The starting design is a nanobody that lays its CDR3 loop along a strand of its target, an IS66 Orf2-like protein from Succinivibrionaceae. Every structure and binding outcome described here is computed, not measured.

Target sequence: MSILSSTGKILLVREPVCGRFGIHKLMAMISSGSIGVKWNGIDEISVITFNRKRSICKVLHIDQYGVDCTTRILNTGLFQVLFEEDALPIHLTRNELESLLGNGSFPTRKLDNVA

Starting nanobody: QVQLQESGGGLVQTGGSLRLSCKASGRTSIISAMAWSRQAPGKQREFVASIGISSGRTYYSGSVKGRFTVSRDNAKETVYLQMNDLKPEDSAVYYCAAKHKLFIDVGDDGFFYWGRGTQVTVSS

Numbering runs sequentially along each chain. The binder's Leu102, Ile104 and Val106 pair backbone to backbone with target Arg14, Leu12 and Ile10, while its Phe103 covers a hydrophobic patch. CDR2 and the framework meet the target loop from Glu85 to Pro89. Each candidate is made from the best design so far, called the template.

Swap in K99E+L102H+D108N and the nanobody becomes a stronger predicted binder. Lys99 sits near target Arg14, a like charge, whereas Glu99 forms a salt bridge with it. His102 keeps the backbone pairing and adds a hydrogen bond to target Glu15, while position 108 makes no lasting contact either way. Turning repulsion into attraction plausibly outweighs the polar contacts lost elsewhere, though no change is tested alone. All three enter the template.

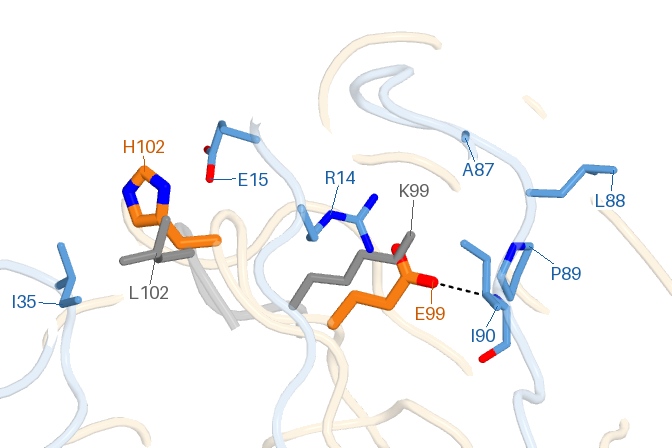
K99E+L102H near target Arg14, Glu15 and Ile90, with old side chains gray, new ones orange and target residues blue. Only one of the repeated predictions is pictured each time, with dashes for its possible hydrogen bonds; only those that persist from model to model count as bonds in the text.

With I30W+T58Y+H102D, predicted affinity falls sharply. No reliable pose emerges. In the template, Ile30 rests on target Ile35 and His102 bonds to target Glu15. Aspartate may repel that glutamate, and tryptophan may crowd its site.

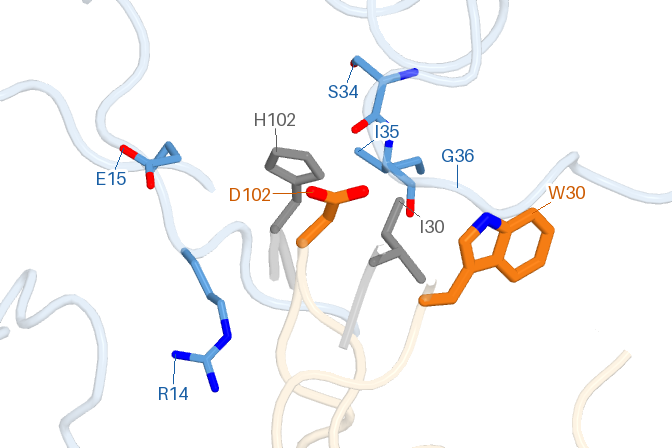
H102D+I30W near target Glu15, Ser34 and Ile35.

The candidate carrying I104A+G107E outperforms the template in modelled binding. Ala104 gives up isoleucine's packing against target Leu12, Arg14 and Ile90 but retains the backbone bond to Leu12. Where Gly107 only grazes the target, Glu107 forms a salt bridge with its Arg94 and a backbone bond to its His91. Binder Ala33 and Ser50 also settle against target Ala87, although Val106 lets go of target Ile10. The gains seem to repay the losses, and both changes are kept.

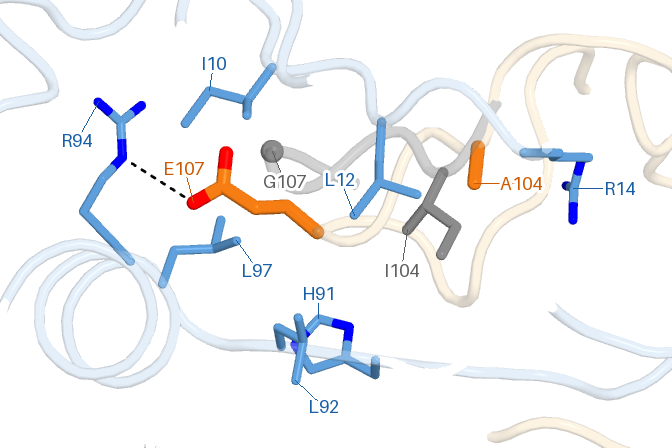
I104A+G107E near target Leu12, His91 and Arg94.

Computed binding by the G52S+E99L+A104T variant trails the template's by far, and its placement is uncertain. Leucine cannot reproduce Glu99's salt bridge to target Arg14. The other changes add bulk beside target Asp86 and Leu12, which may also cost.

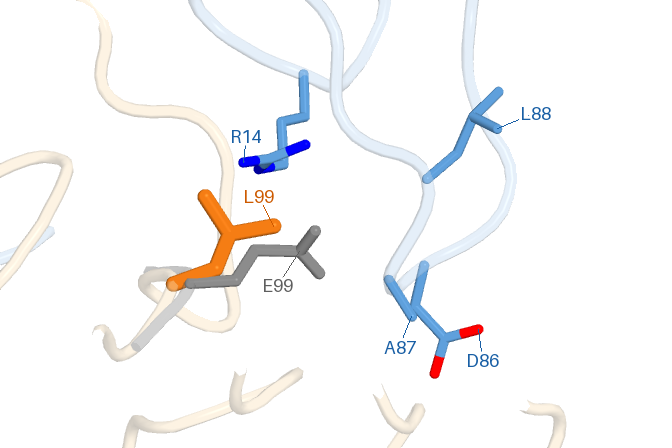
E99L laid onto the template's pose, near target Arg14, Asp86 and Ala87.

Swap in E107D+G110P and the expected result is a much weaker binder, with no settled pose. Gly110 shares a backbone hydrogen bond with target Ile90, which proline, rigid and lacking an amide hydrogen, could disrupt. Asp107 keeps the charge that pairs with target Arg94 but shortens its reach.

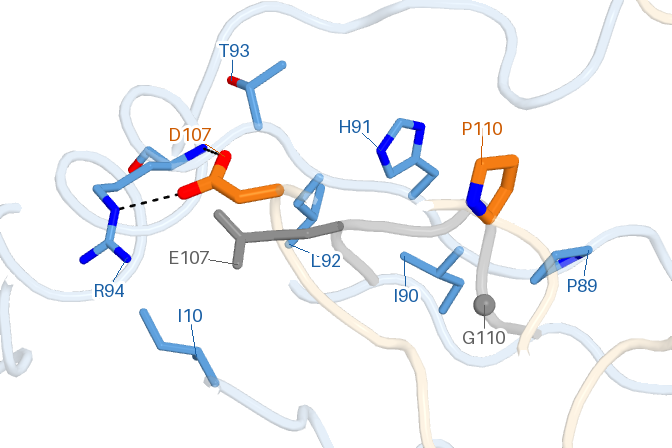
E107D+G110P near target Ile90, His91 and Arg94.

For G52D+R57L, modelled affinity worsens greatly. The complex is too uncertain to read, but leucine cannot make Arg57's salt bridges to target Glu85 and Asp86. Asp52 would also bring negative charge toward that acidic loop.

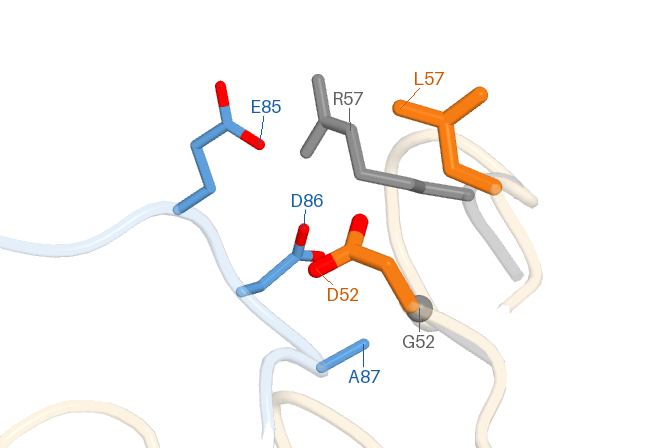
R57L+G52D laid onto the template's pose, near target Glu85, Asp86 and Ala87.

The nanobody bearing Y59F+V106L is predicted to bind far less well than the template and finds no dependable pose. Phenylalanine lacks the hydroxyl with which Tyr59 can bond to target Glu85. Val106 fits against target Leu12 and Leu92, where a longer side chain might disturb its backbone pairing with Leu92.

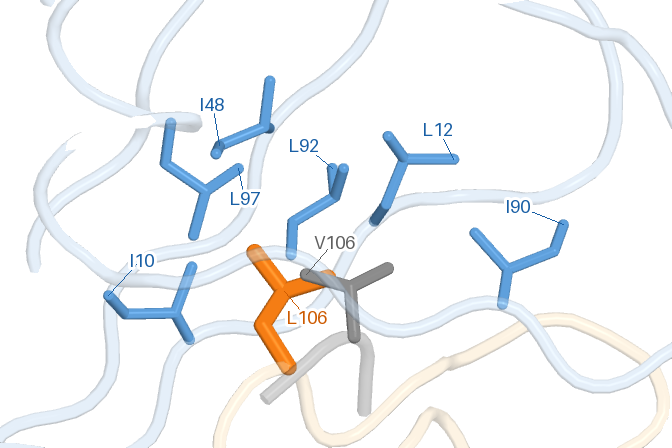
V106L laid onto the template's pose, near target Leu12, Leu92 and Leu97.

Predicted binding by the F103I+D109G variant surpasses the template's. Ile103 retains phenylalanine's contacts with target Leu11, Val13 and Ile35, trading target Ile30 for Val37. Gly109 preserves the backbone bond to target Ile90 and adds one to His91. A compact hydrophobe and a more flexible turn may together seat the loop better. Both changes join the template.

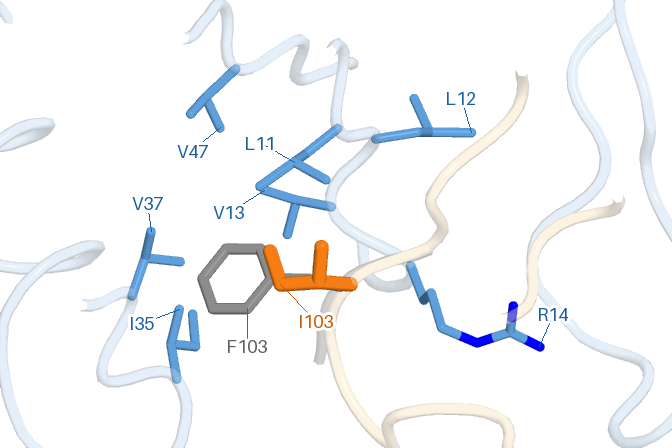
F103I near target Leu11, Val13, Ile35 and Val37.

Introduce A33Q+I103Y and the modelled binder ends up far weaker. Tyr103 covers much of the same patch but loses target Ile35. Gln33 replaces alanine's packing on target Ala87 with a hydrogen bond, and binder Ser50 loses its hold on that residue. The larger side chains may be displacing well-fitted contacts.

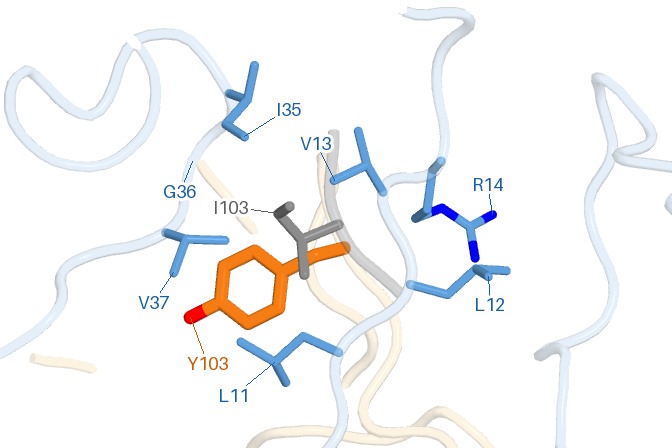
I103Y near target Leu11, Val13, Gly36 and Val37.

With G52S+S55Q+A104D, computed affinity drops steeply and no clear binding mode remains. In the template, Ser55 bonds to target Asp86 with Gly52 close by, so enlarging them may crowd that loop. Asp104 would place a charge beside the target's nonpolar Leu12.

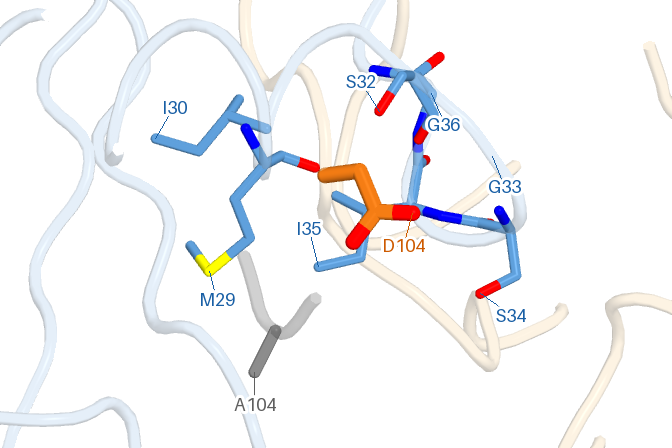
A104D laid onto the template's pose, with target Met29, Ile30, Ser34 and Ile35.

The candidate carrying E99K+E107D falls far short of the template in predicted binding. Lys99 loses the salt bridge to target Arg14 and the bond to Ala87, and only brushes the surface. Asp107 still pairs with target Arg94 but drops the backbone bond to His91. This pattern points toward the charge reversal, without isolating it.

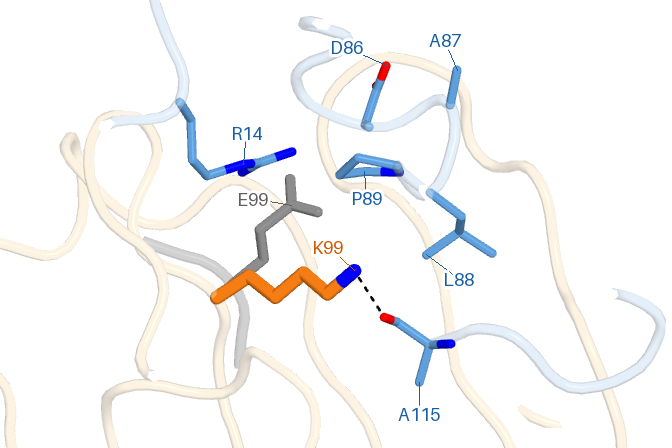
E99K near target Arg14, Asp86 and Ala87.

Modelled binding by the I103F+F111L variant trails the template's. Phe103 touches the same hydrophobic patch as isoleucine and adds a backbone bond to target Arg14, while Leu111 loses Phe111's contact with target Pro89. That lost packing is a plausible cost, though the bulkier residue at 103 may contribute.

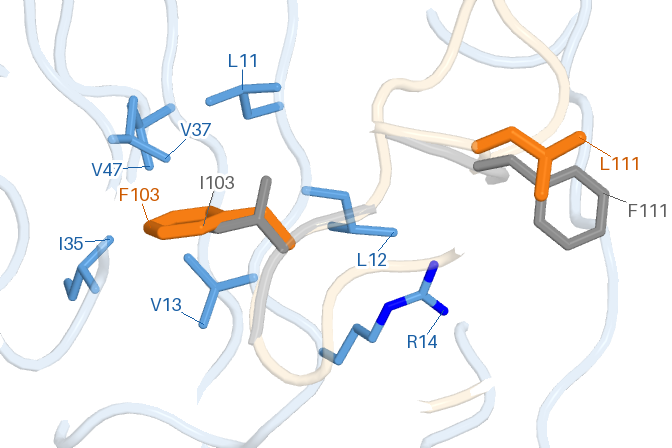
I103F+F111L, with target Leu11, Val13, Ile35 and Val37.

Swap in I103W+D105Y+G110Y and the prediction is a far weaker binder that cannot be placed reliably. Tyr105 forfeits Asp105's salt bridge to target Lys9. Large rings may also fit poorly where Ile103 meets the hydrophobic patch and Gly110 pairs with target Ile90.

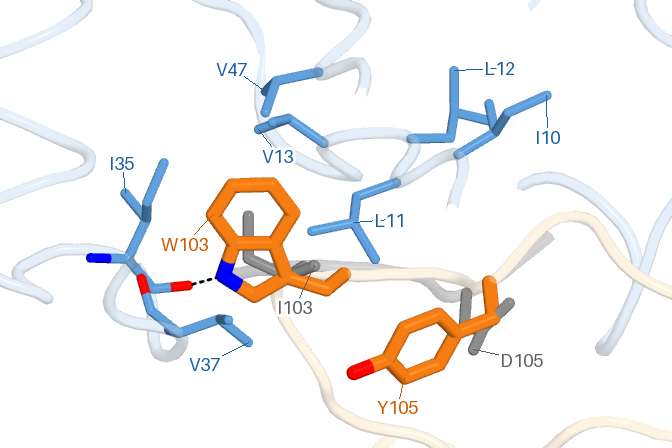
I103W+D105Y near target Leu11, Val13 and Ile35.

For A33W+H102N, expected affinity is much reduced. Trp33 lies against target Ile90 instead of Ala87, the nanobody shifts, and its Ser50 and Phe47 lose target Ala87 and Pro89, respectively. Asn102 keeps the backbone pairing but lacks histidine's hydrogen bonds to target Glu15 and Ser34. Crowding and lost bonds may both matter.

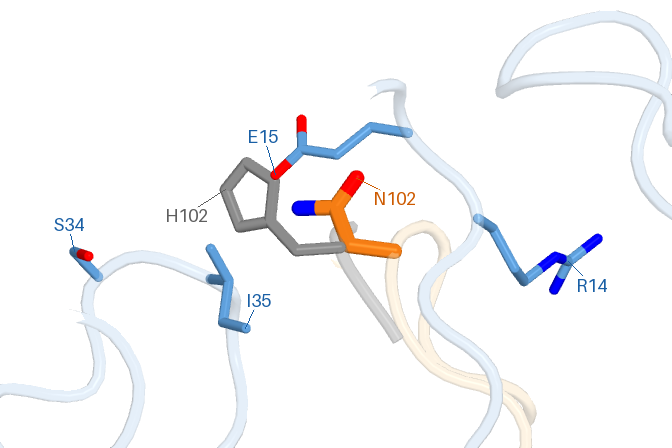
H102N near target Arg14, Glu15, Ser34 and Ile35.

The nanobody bearing A33G+A104V underperforms the template by a wide computed margin. Gly33 has no methyl group to rest on target Ala87. Val104 gains packing on target Leu12 and Arg14, but binder Glu99 packs against that arginine no longer, and Tyr59 loses its bond to target Glu85. The local gain apparently fails to cover these losses.

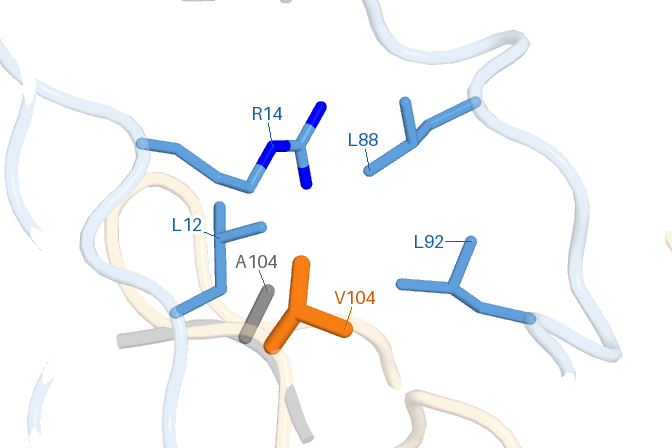
A104V near target Leu12, Arg14, Leu88 and Leu92.

Predicted binding by the S50G+V106Y variant lags far behind the template's. Tyr106 trades valine's packing on target Leu12 for Ile10 and Leu92, and bonds to the target backbone from Leu92 to Arg94. Yet Gly50 loses serine's grip on target Ala87, the pose moves, and contacts with target Glu85 and Pro89 break. Accommodating the ring may pull the rest of the interface out of register.

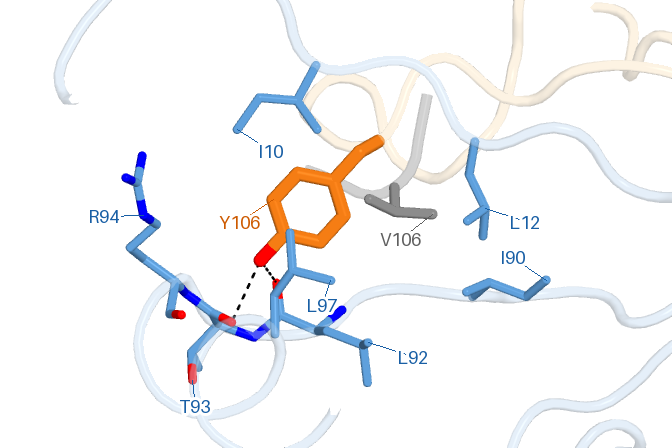
V106Y near target Ile10, Leu92, Arg94 and Leu97.

Introduce V106R+F112T and the binder is modelled as much weaker, with no trustworthy pose. Arginine would put a charge where Val106 meets target Leu12 and Leu97, and threonine removes the ring that covers target Leu11. Both probably erode hydrophobic contact.

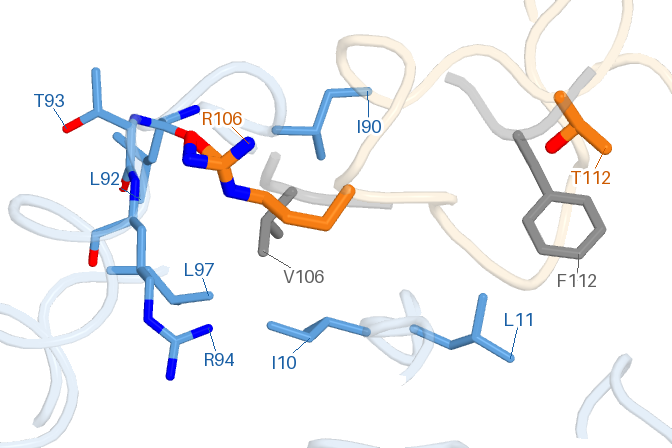
V106R+F112T near target Leu11, Leu92 and Leu97.

With H102L+N108D, predicted affinity worsens greatly. Leu102 retains the backbone pairing but cannot make histidine's hydrogen bonds to target Glu15 and Ser34. Asn108 only skims the target, and Asp108 makes no lasting contact. The pose shifts and binder Ser50 releases target Ala87. Losing histidine is the more visible explanation, but the added charge could matter too.

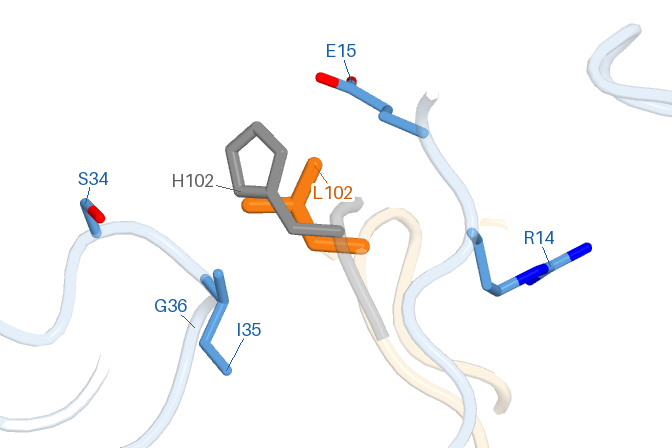
H102L near target Glu15, Ser34 and Ile35.

The best design overall carries K99E+L102H+F103I+I104A+G107E+D108N+D109G. It is predicted to bind far better than the start, through a confidently modelled interface.

Final sequence: QVQLQESGGGLVQTGGSLRLSCKASGRTSIISAMAWSRQAPGKQREFVASIGISSGRTYYSGSVKGRFTVSRDNAKETVYLQMNDLKPEDSAVYYCAAEHKHIADVENGGFFYWGRGTQVTVSS

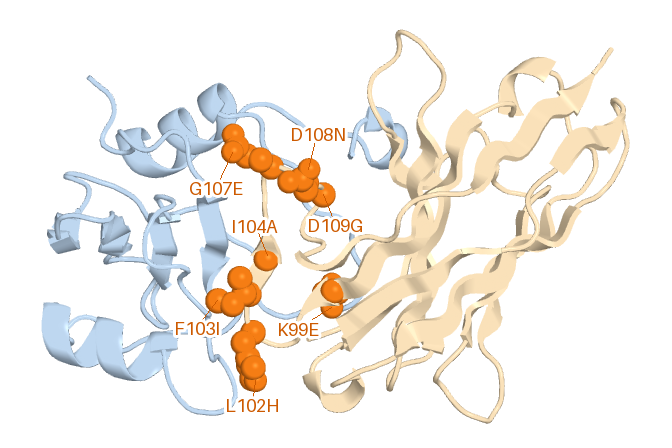
The whole final complex, with the target pale blue, the binder pale orange and side chains that differ from the start as orange spheres.

Against this target, the predictions favor a CDR3 whose backbone pairs with target Leu12 and Arg14 on one side and Ile90 and Leu92 on the other. Because the changes come in groups, each side-chain preference is an inference. Acidic binder residues at 99, 105 and 107 complement target Arg14, Lys9 and Arg94, and His102 bonds to target Glu15 and Ser34. The binder's compact Ile103 and Val106, with Phe111 and Phe112, cover nonpolar surface, while alanine at 104 and glycine at 109 and 110 appear to let the loop lie close.

Outside CDR3, the predictions favor keeping binder Ala33 and Ser50 against target Ala87, Phe47 against target Pro89, and Ser55, Arg57 and Tyr59 facing the target's acidic Glu85 and Asp86. They argue against like charges across the interface, charges on the hydrophobic patches, and extra bulk at binder positions 33, 52, 103, 104, 106 and 110, even where it creates new contacts.